The target is a DUF6894 family protein from Ancylobacter, possibly a single domain of it.

Target sequence: MPIYSFKWSGEELPTEVDLPDEHAAWSEAVMTLGQMLRELDGSFPTEGELEMEVQSETGATVGWISVKTGKGRPPSTHQE

Starting antibody Fv, with heavy chain (HC) and light chain (LC) each numbered sequentially: VH: EVQLQESGPSLVKPSQTLSLTCSVTGDSGSYRYWSWIRKFPGNKLEYMGYIDGSGNPRYHPSLKSRISITRDTSKNQHYLQLSSVTTEDTATYYCANISLDYWGEGTLVTVSA VL: DIVLTQSPATLSVTPGDSVSLSCRASQSVEFFLHWYQQKSHESPRLLIKYAKRRESGIPSRFSGSGSGTDFTLSINSVETEDFGMYFCQQTFQFPVTFGGGTKLEIK

This is the structural model for those sequences.
């Protein structure tokens, strides 16, 4: 079973988990982030950033999730 | 299931080098990072360091001058060396994965004249 | 180094009692705090990851709470198999550190 590595930008060590594929690894990352935000019960800073990176067992980046908060209007980004 | 087992001498004399092997069995040792931890008499745990998949180690600052962690991926083994030991290095030594959810059985190493 | 202070050092209880074990960090570790159980002559066993996330196979009587500097491991209705040492551990800052442990023993 493949190993996936999960690393929070604030955490010094990664977590390694046996998961069947990249879809499962991505789902685990999304679920973990959602759970963390729920457990903070609204105490995440009004200006802050938290990132989790997911890597495959070869070290290739599967993906990342970033949560960023800020005061005032969010920066404009032209998407389409 | 991944299994880890420590091996090496149980008695080491002061000033010598403590050398331990961690053997990984089960899922072919697919984990990328490997850790060493020790437990002193009195139940104090110390995270000694790790080695990553590329063979690059990182060590506890207090041990940095005396510790070496290496690996042999063809044998699914990784190694701990701790030089210039004293009686204060007497402990049970464990290998583990980086997440610390798989641990070896531990091996007691006594440093005594 | 981040110091983790566990209290009490020893907790004597009767099976069926509910207990709480404290871990206090010298500075914030956010949610990067984990709990381990170690029974006599066994290796440590991960119970709780990231303060509140119970590991697979861990009984629901174990729960974690807290964030930042103050953390609690709760055991609802202690069973005879629960006696042993409990350690907290932080992965927020290197070196990774453990608490001094709480011994849960039969009264």
């Amino acid at each position: 079973m493949p190993i996936y590595s999960f690393k929070w930008s604030g955490e010094e060590l990664p977590t390694e988990v046996d998961l069947p594929d990249e879809h499962a690894a991505w789902s685990e990352a999304v679920m973990t982030l959602g759970q963390m935000l729920r457990e903070l019960d609204g105490s995440f800073p009004t200006e802050g950033e938290l990132e989790m990176e997911v890597q495959s067992e070869t070290g290739a980046t599967v993906g990342w999730i970033s949560v960023k908060t800020g005061k005032g209007r969010p920066p404009s980004t032209h998407q389409e | 299931e991944v299994q880890l087992q420590e091996s090496g001498p149980s008695l080491v004399k002061p000033s010598q080098t403590l050398s331990l092997t961690c053997s990984v069995t089960g899922d072919s040792g697919s984990y990328r990072y490997w850790s060493w931890i020790r437990k002193f008499p009195g139940n104090k745990l110390e995270y000694m360091g790790y080695i990553d998949g590329s063979g690059n180690p990182r060590y506890h600052p207090s041990l940095k001058s005396r510790i070496s962690i290496t690996r042999d991926t063809s044998k699914n083994q990784h190694y701990l060396q701790l030089s210039s030991v004293t009686t204060e290095d007497t402990a049970t030594y464990y290998c583990a994965n980086i997440s610390l959810d798989y641990w070896g059985e531990g091996t007691l190493v006594t440093v005594s004249a | 180094d981040i110091v983790l202070t566990q209290s009490p050092a020893t907790l004597s209880v009767t099976p069926g009692d509910s207990v709480s074990l404290s871990c206090r960090a010298s500075q914030s570790v956010e949610f990067f705090l984990h709990w381990y159980q170690q029974k006599s002559h066994e290796s440590p066993r991960l119970l709780i990851k990231y303060a509140k996330r119970r590991e697979s196979g861990i009984p629901s009587r174990f729960s974690g709470s807290g964030s930042g500097t103050d953390f609690t491991l709760s055991i609802n209705s202690v069973e005879t198999e629960d006696f042993g040492m409990y350690f907290c551990q932080q992965t927020f800052q290197f070196p990774v550190t453990f608490g001094g442990g709480t011994k849960l023993e039969i009264k």

All structures and binding effects described here are computational predictions, not experimental measurements.

## Candidate 1: HC 98, LC 31 and LC 92

With HC Ile98 to Pro, LC Phe31 to Val and LC Phe92 to Tyr, the design ranks far below the starting antibody, which remains the reference (the best design so far). In the reference, Ile98 in CDR-H3 rests against target Leu13, Pro14 and Glu16, Phe31 in CDR-L1 covers target Trp8 and Met36, and Phe92 in CDR-L3 meets target Gly10. The candidate yields no reliable bound structure, and no single replacement can be blamed.

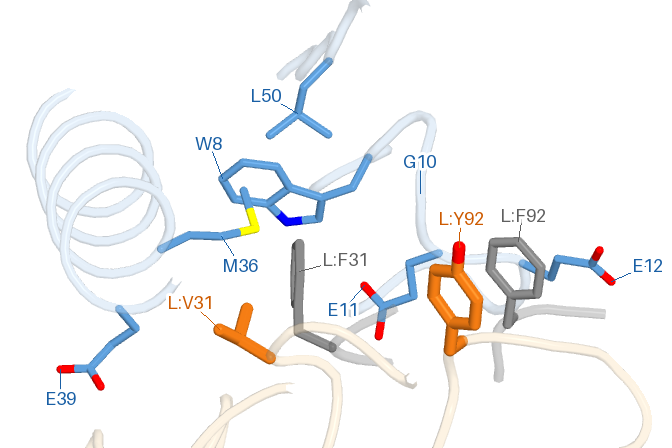
LC Phe31 to Val and LC Phe92 to Tyr near target Trp8, Gly10 and Met36, with old side chains gray, new ones orange and target residues blue. Here and below, any dashes link polar atoms that lie close in one sampled model; some don't hold up in repeat predictions, and the text doesn't count them.

## Candidate 2: HC 30, HC 98 and LC 32

Combining HC Ser30 to Val, HC Ile98 to Met and LC Phe32 to Glu is predicted to be strongly deleterious. Ser30 has no lasting target contact, whereas Ile98 and Phe32 both pack into the interface, the latter against target Trp8, Gly10 and Glu11. A glutamate there could repel Glu11, but the complex is too uncertain to confirm this, and the three effects cannot be separated.

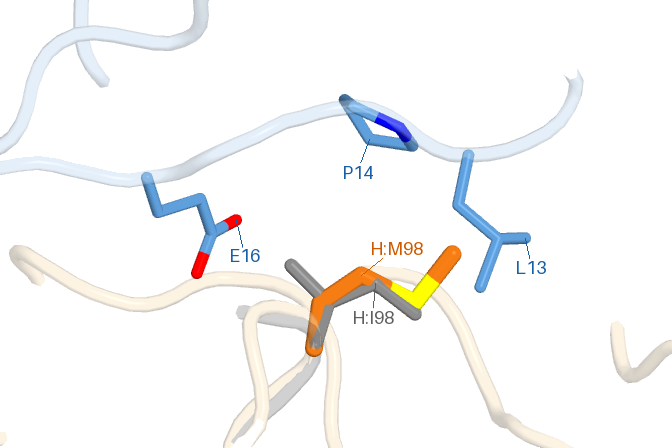
HC Ile98 to Met, laid onto the earlier design's pose, beside target Leu13, Pro14 and Glu16.

## Candidate 3: LC 91

LC Thr91 to Val, in CDR-L3, is predicted to be neutral. Threonine packs against target Glu11 and hydrogen bonds to it. Valine, similar in shape but lacking the hydroxyl, leans on target Leu13 instead and retains the backbone-to-backbone hydrogen bond with target Glu12. The new nonpolar contact may offset the lost polar one. The reference keeps Thr91.

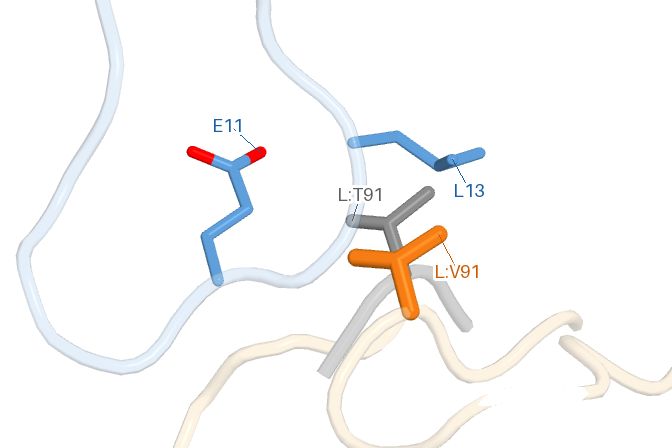
LC Thr91 to Val with target Glu11 and Leu13.

## Candidate 4: HC 50

Replacing HC Tyr50 with Trp in CDR-H2 gives a candidate that ranks lower. Tyrosine lies against target Leu13, and tryptophan keeps that contact while also reaching target Glu12. The contacts do not explain the decline, although the larger ring may fit less comfortably.

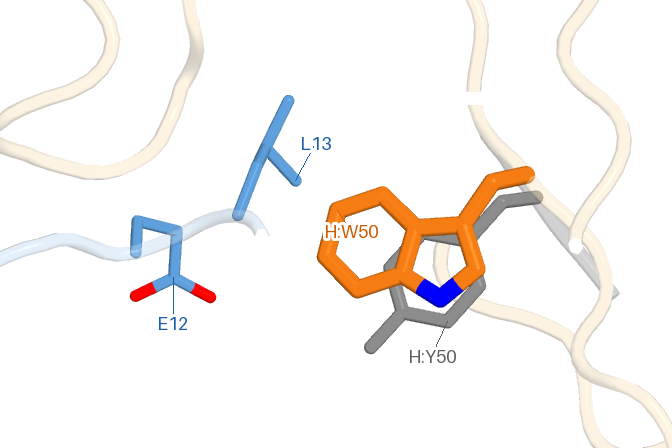
HC Tyr50 to Trp with target Glu12 and Leu13.

## Candidate 5: HC 31

For HC Tyr31 to Ser, in CDR-H1, the ranking hardly moves. Tyrosine only grazes target Glu16, while serine hydrogen bonds to it, and neighboring HC Arg32 gains contact with target Glu57. The ring appears dispensable, but the new bond brings no clear advantage, so the reference is unchanged.

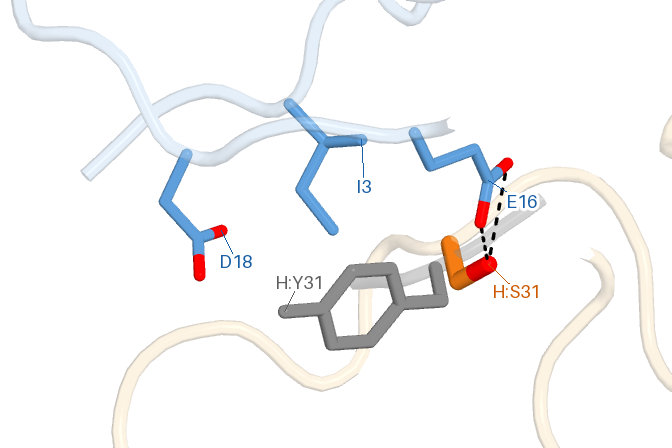
HC Tyr31 to Ser near target Ile3, Glu16 and Asp18.

## Candidate 6: LC 32

The predicted effect of LC Phe32 to Leu is negative. Leucine still touches target Trp8 and Glu11 but no longer Gly10, and LC Phe92 loses Gly10 too. New packing of HC Tyr47 and LC Thr91 against target Leu13 does not make up the difference. Glycine leaves the backbone exposed, and a flat ring probably covers it better than a branched side chain.

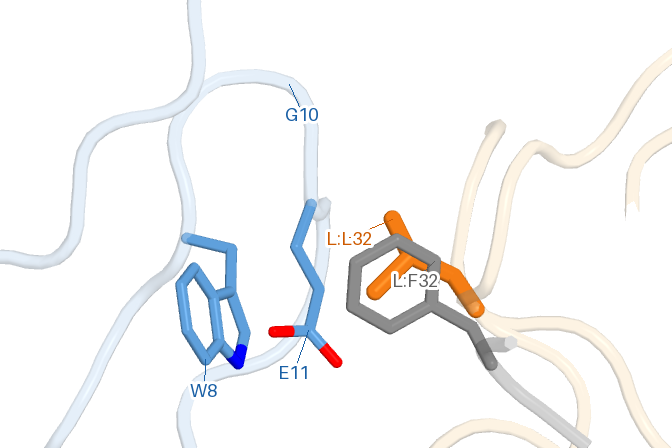
LC Phe32 to Leu with target Trp8, Gly10 and Glu11.

## Candidate 7: HC 99

The variant carrying HC Ser99 to Tyr is expected to be a weaker binder. This CDR-H3 serine hydrogen bonds to the backbone of Glu16, in a target strand. With tyrosine, the antibody cannot be placed on the target with confidence. Both residues offer a hydroxyl, but tyrosine's sits beyond a bulky ring that may not fit so close to the strand.

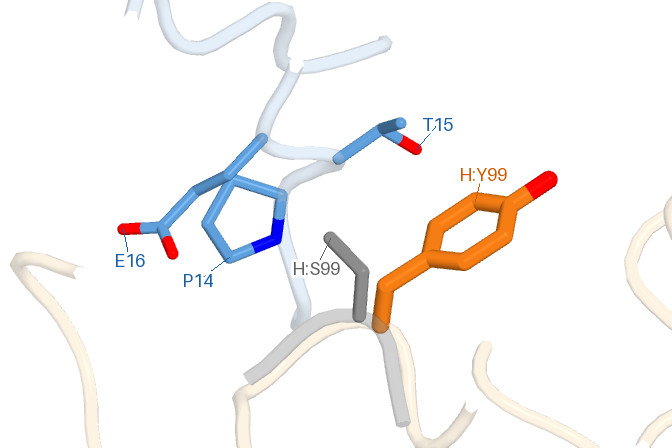
HC Ser99 to Tyr near target Pro14, Thr15 and Glu16.

## Candidate 8: LC 53

LC Arg53 to Lys, in CDR-L2, leaves predicted binding essentially unchanged and is not adopted. Arginine forms a salt bridge with target Glu28 and a hydrogen bond with target Thr32, whereas lysine merely brushes target Gln35. Nearby, LC Tyr50 gains a hydrogen bond to target Trp8, and LC Lys52 loses one to the backbone of target Glu39. The arginine's polar contacts seem to be worth little, as is common where water competes for them.

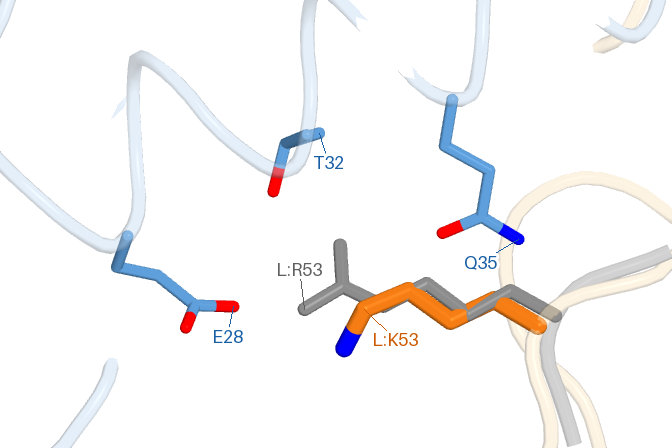
LC Arg53 to Lys with target Glu28, Thr32 and Gln35.

## Candidate 9: HC 58

HC Arg58 to Ile, in CDR-H2, is predicted to be deleterious. The salt bridge with target Glu12 disappears, and isoleucine finds no steady partner. HC Tyr33 also loses its backbone hydrogen bond to target Glu16, while HC Ser30 gains a hydrogen bond to target Glu57. Unlike the salt bridge at LC 53, this one appears to matter.

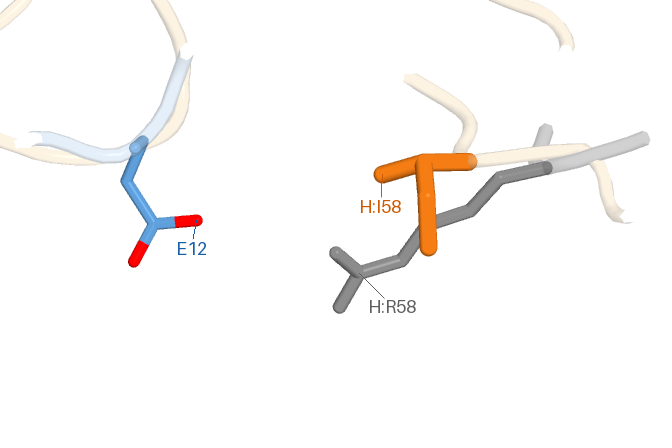
HC Arg58 to Ile with target Glu12.

## Candidate 10: LC 53

With LC Arg53 to Phe, the design ranks higher and becomes the reference. Giving up the bonds to target Glu28 and Thr32, the position now packs against Gln35, Met36 and Glu39 on the target's helix. LC Lys49 gains a hydrogen bond to target Thr15, while LC Phe92 slips off target Gly10. Methionine and the aliphatic stems of glutamine and glutamate offer a nonpolar surface, which plausibly suits a ring better than arginine or lysine.

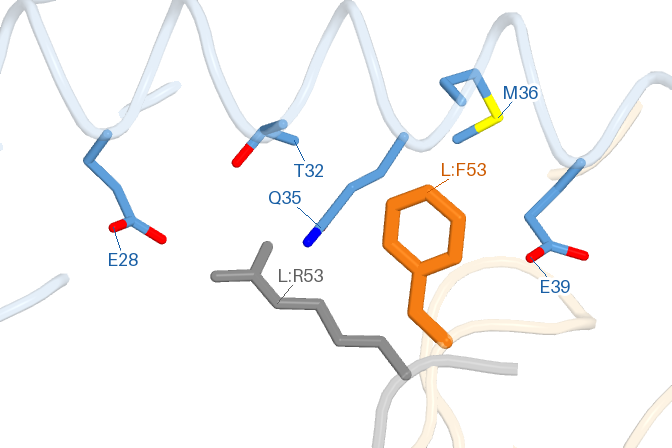
LC Arg53 to Phe with target Glu28, Thr32, Gln35, Met36 and Glu39.

## Candidate 11: HC 31, HC 32 and LC 31

Together, HC Tyr31 to Leu, HC Arg32 to Gly and LC Phe31 to Arg have a strongly negative predicted effect. In the current reference, Tyr31 touches target Thr58, Arg32 packs against target Ile3 and pairs with target Asp18, and Phe31 sits on target Trp8, Met36 and Leu50. No dependable complex emerges. Removing a salt bridge and pushing a charge into a hydrophobic patch could each be costly.

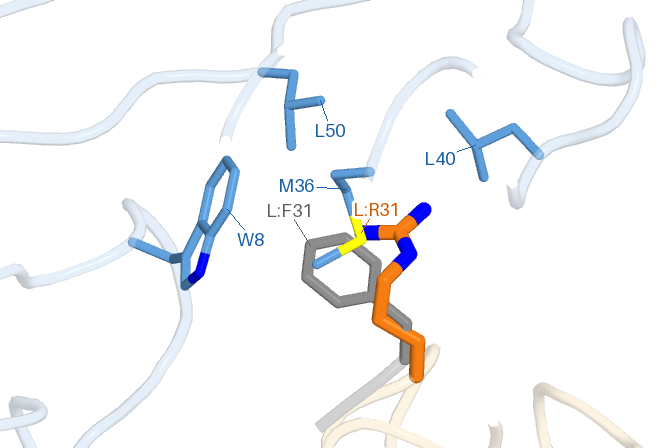
LC Phe31 to Arg near target Trp8, Met36, Leu40 and Leu50.

## Candidate 12: HC 30

HC Ser30 to Arg is predicted to be beneficial, and this candidate takes over as the reference. Neither side chain holds a steady contact with the target, so the contacts do not account for the gain. Longer-range attraction between CDR-H1 and nearby acidic target residues is one possibility.

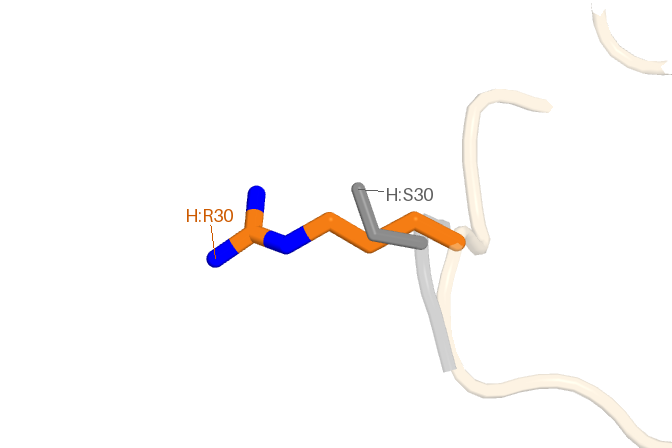
HC Ser30 to Arg, with no target residue close enough to be drawn.

## Candidate 13: HC 100

Changing HC Leu100 to Arg in CDR-H3 sends the design far down the ranking. Leucine has no regular target contact, while arginine forms a salt bridge with target Asp18. CDR-H1 shifts as well: Arg30 engages target Met1, Ile3 and Asp18, and Asp27 leaves the like-charged Asp18, but Tyr31 loses target Glu57 and Arg32 loses target Ile3. These contacts do not explain so large a drop. Leucine may support the antibody's own structure, a role that new salt bridges would not replace.

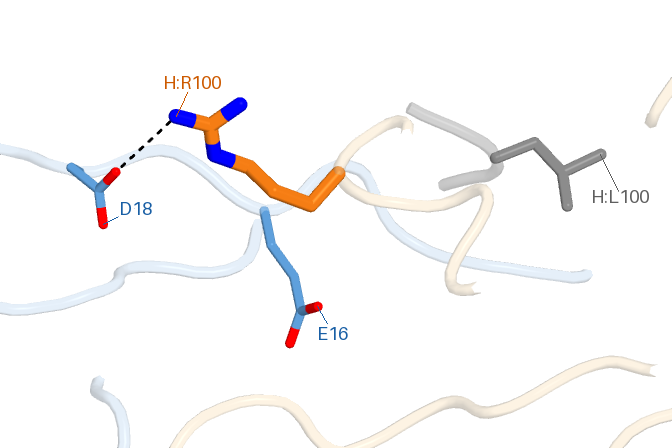
HC Leu100 to Arg near target Glu16 and Asp18, with the old binder laid onto the new pose.

## Candidate 14: HC 33

The design with HC Tyr33 to Phe ranks level with the reference, which keeps its tyrosine. Both rings pack against target Pro14 and Glu16, and the hydrogen bond to Glu16 survives because it comes from the antibody's backbone. The hydroxyl seems to add little.

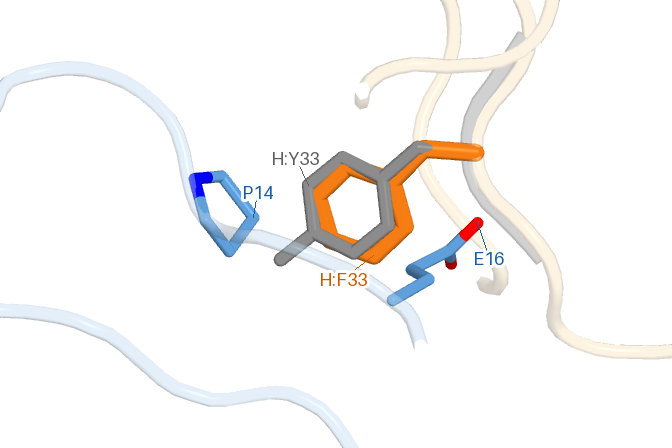
HC Tyr33 to Phe with target Pro14 and Glu16.

## Candidate 15: LC 91

LC Thr91 to Phe is expected to make a much weaker binder. Threonine sits against target Glu11 and bonds backbone to backbone with target Glu12, but phenylalanine gives no trustworthy binding arrangement. Since valine is tolerated, the likely problem is bulk rather than loss of the hydroxyl.

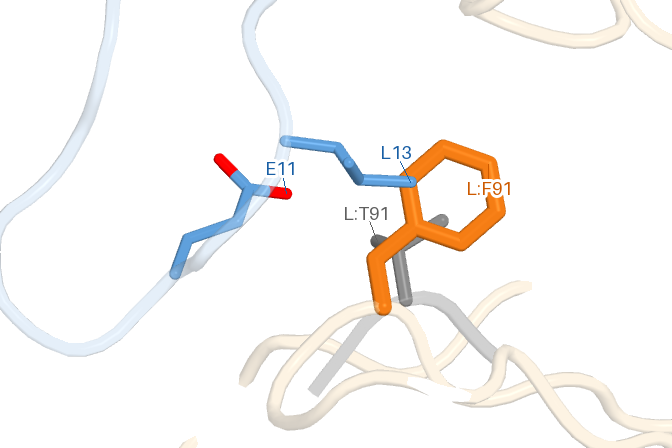
LC Thr91 to Phe near target Glu11 and Leu13.

## Candidate 16: HC 98, LC 30 and LC 53

A candidate with HC Ile98 to Leu, LC Glu30 to Asp and LC Phe53 to Gln ranks much lower. Glu30 has no stable target contact, but Ile98 packs against target Leu13, Pro14 and Glu16, and Phe53 against the target helix. How this variant would bind is unresolved. Every candidate so far that replaces Ile98 fares badly, suggesting that its shape matters, though each also carries other replacements.

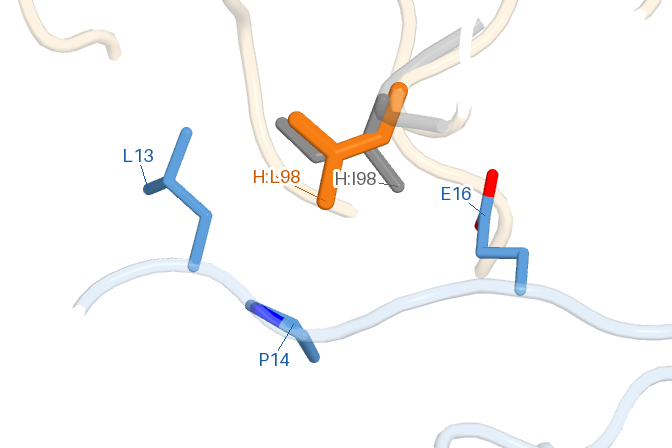
HC Ile98 to Leu near target Leu13, Pro14 and Glu16.

## Candidate 17: HC 31, LC 53 and LC 92

For HC Tyr31 to Arg, LC Phe53 to Leu and LC Phe92 to His, the predicted effect is positive, and all three enter the reference. Where Tyr31 touched target Glu57, Arg31 packs against target Ile3 and Glu16 and forms a salt bridge with target Asp18. Leu53 preserves the packing on target Gln35, Met36 and Glu39. His92 rests on target Gly10 and hydrogen bonds to its backbone, where phenylalanine only skimmed Gly10 and Glu12.

HC Arg30 now reaches target Pro2 and Ile3 and pairs with Glu57, while HC Arg32 gives up its packing on Ile3 and Glu16 and its salt bridge to Glu16. Better charge pairing and the new backbone bond may both help, but no replacement can be credited alone.

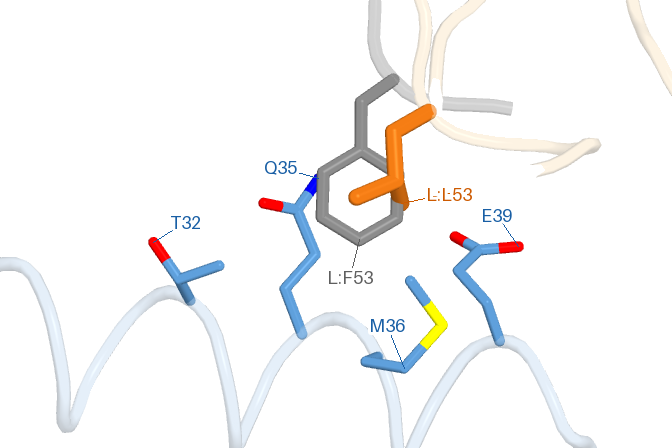
LC Phe53 to Leu with target Thr32, Gln35, Met36 and Glu39.

## Candidate 18: LC 31

LC Phe31 to Tyr has no appreciable predicted effect and is not carried forward. Tyrosine keeps target Met36 and Leu50 but trades Trp8 for Leu40, and LC Tyr50 loses its hydrogen bond to Trp8. This hydrophobic patch apparently accepts either ring.

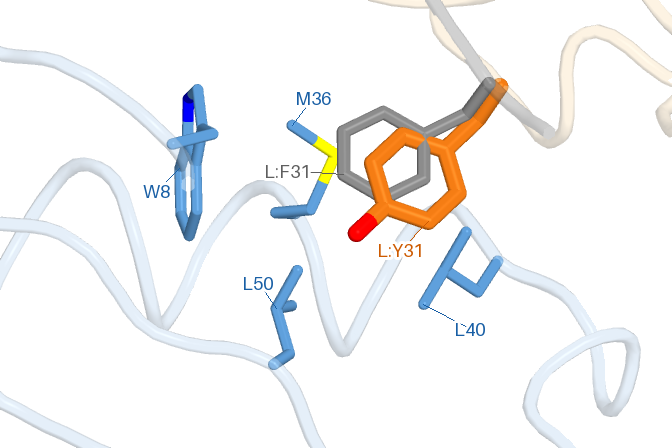
LC Phe31 to Tyr with target Trp8, Met36, Leu40 and Leu50.

## The final design and the target's preferences

Candidate 17 is the best overall, differing from the start by HC Ser30 to Arg, HC Tyr31 to Arg, LC Arg53 to Leu and LC Phe92 to His. It ranks far above the starting antibody, with a moderately confident predicted interface.

Final sequence: VH: EVQLQESGPSLVKPSQTLSLTCSVTGDSGRRRYWSWIRKFPGNKLEYMGYIDGSGNPRYHPSLKSRISITRDTSKNQHYLQLSSVTTEDTATYYCANISLDYWGEGTLVTVSA VL: DIVLTQSPATLSVTPGDSVSLSCRASQSVEFFLHWYQQKSHESPRLLIKYAKLRESGIPSRFSGSGSGTDFTLSINSVETEDFGMYFCQQTHQFPVTFGGGTKLEIK

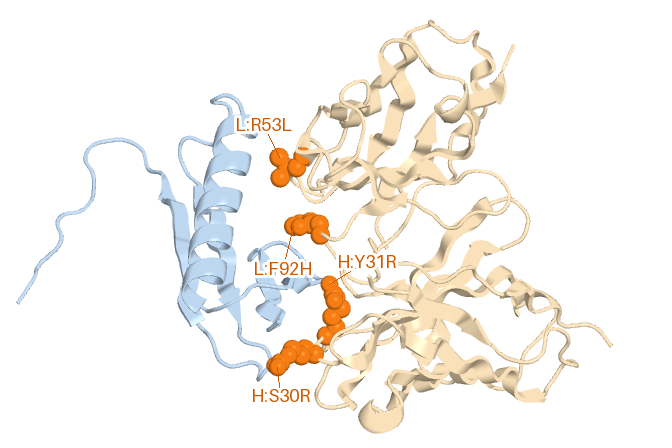
The final complex, with the target pale blue, the binder pale orange and side chains that differ from the start as orange spheres.

Along the target's stretch from Trp8 to Glu16, the predictions favor a close fit. That means aromatic rings at LC 32 and HC 33, tyrosine rather than tryptophan at HC 50, small residues at LC 91 and HC 99, and arginine at HC 58 opposite target Glu12. HC Ile98 and LC Tyr50 also carry this surface, and LC His92 bonds to target Gly10, though none is tested alone.

On the helical side, the predictions favor nonpolar packing: a ring at LC 31 over target Met36 and Leu50, and phenylalanine or leucine at LC 53. Near target Asp18 and Glu57, they favor arginine at HC 30 and, less certainly, at HC 31.

They disfavor extra bulk at LC 91 or HC 99, trading the LC 32 ring for leucine, and removing the HC 58 charge. Positive charge is not welcome everywhere, however: HC 100 is better left as leucine, even though arginine there makes a salt bridge.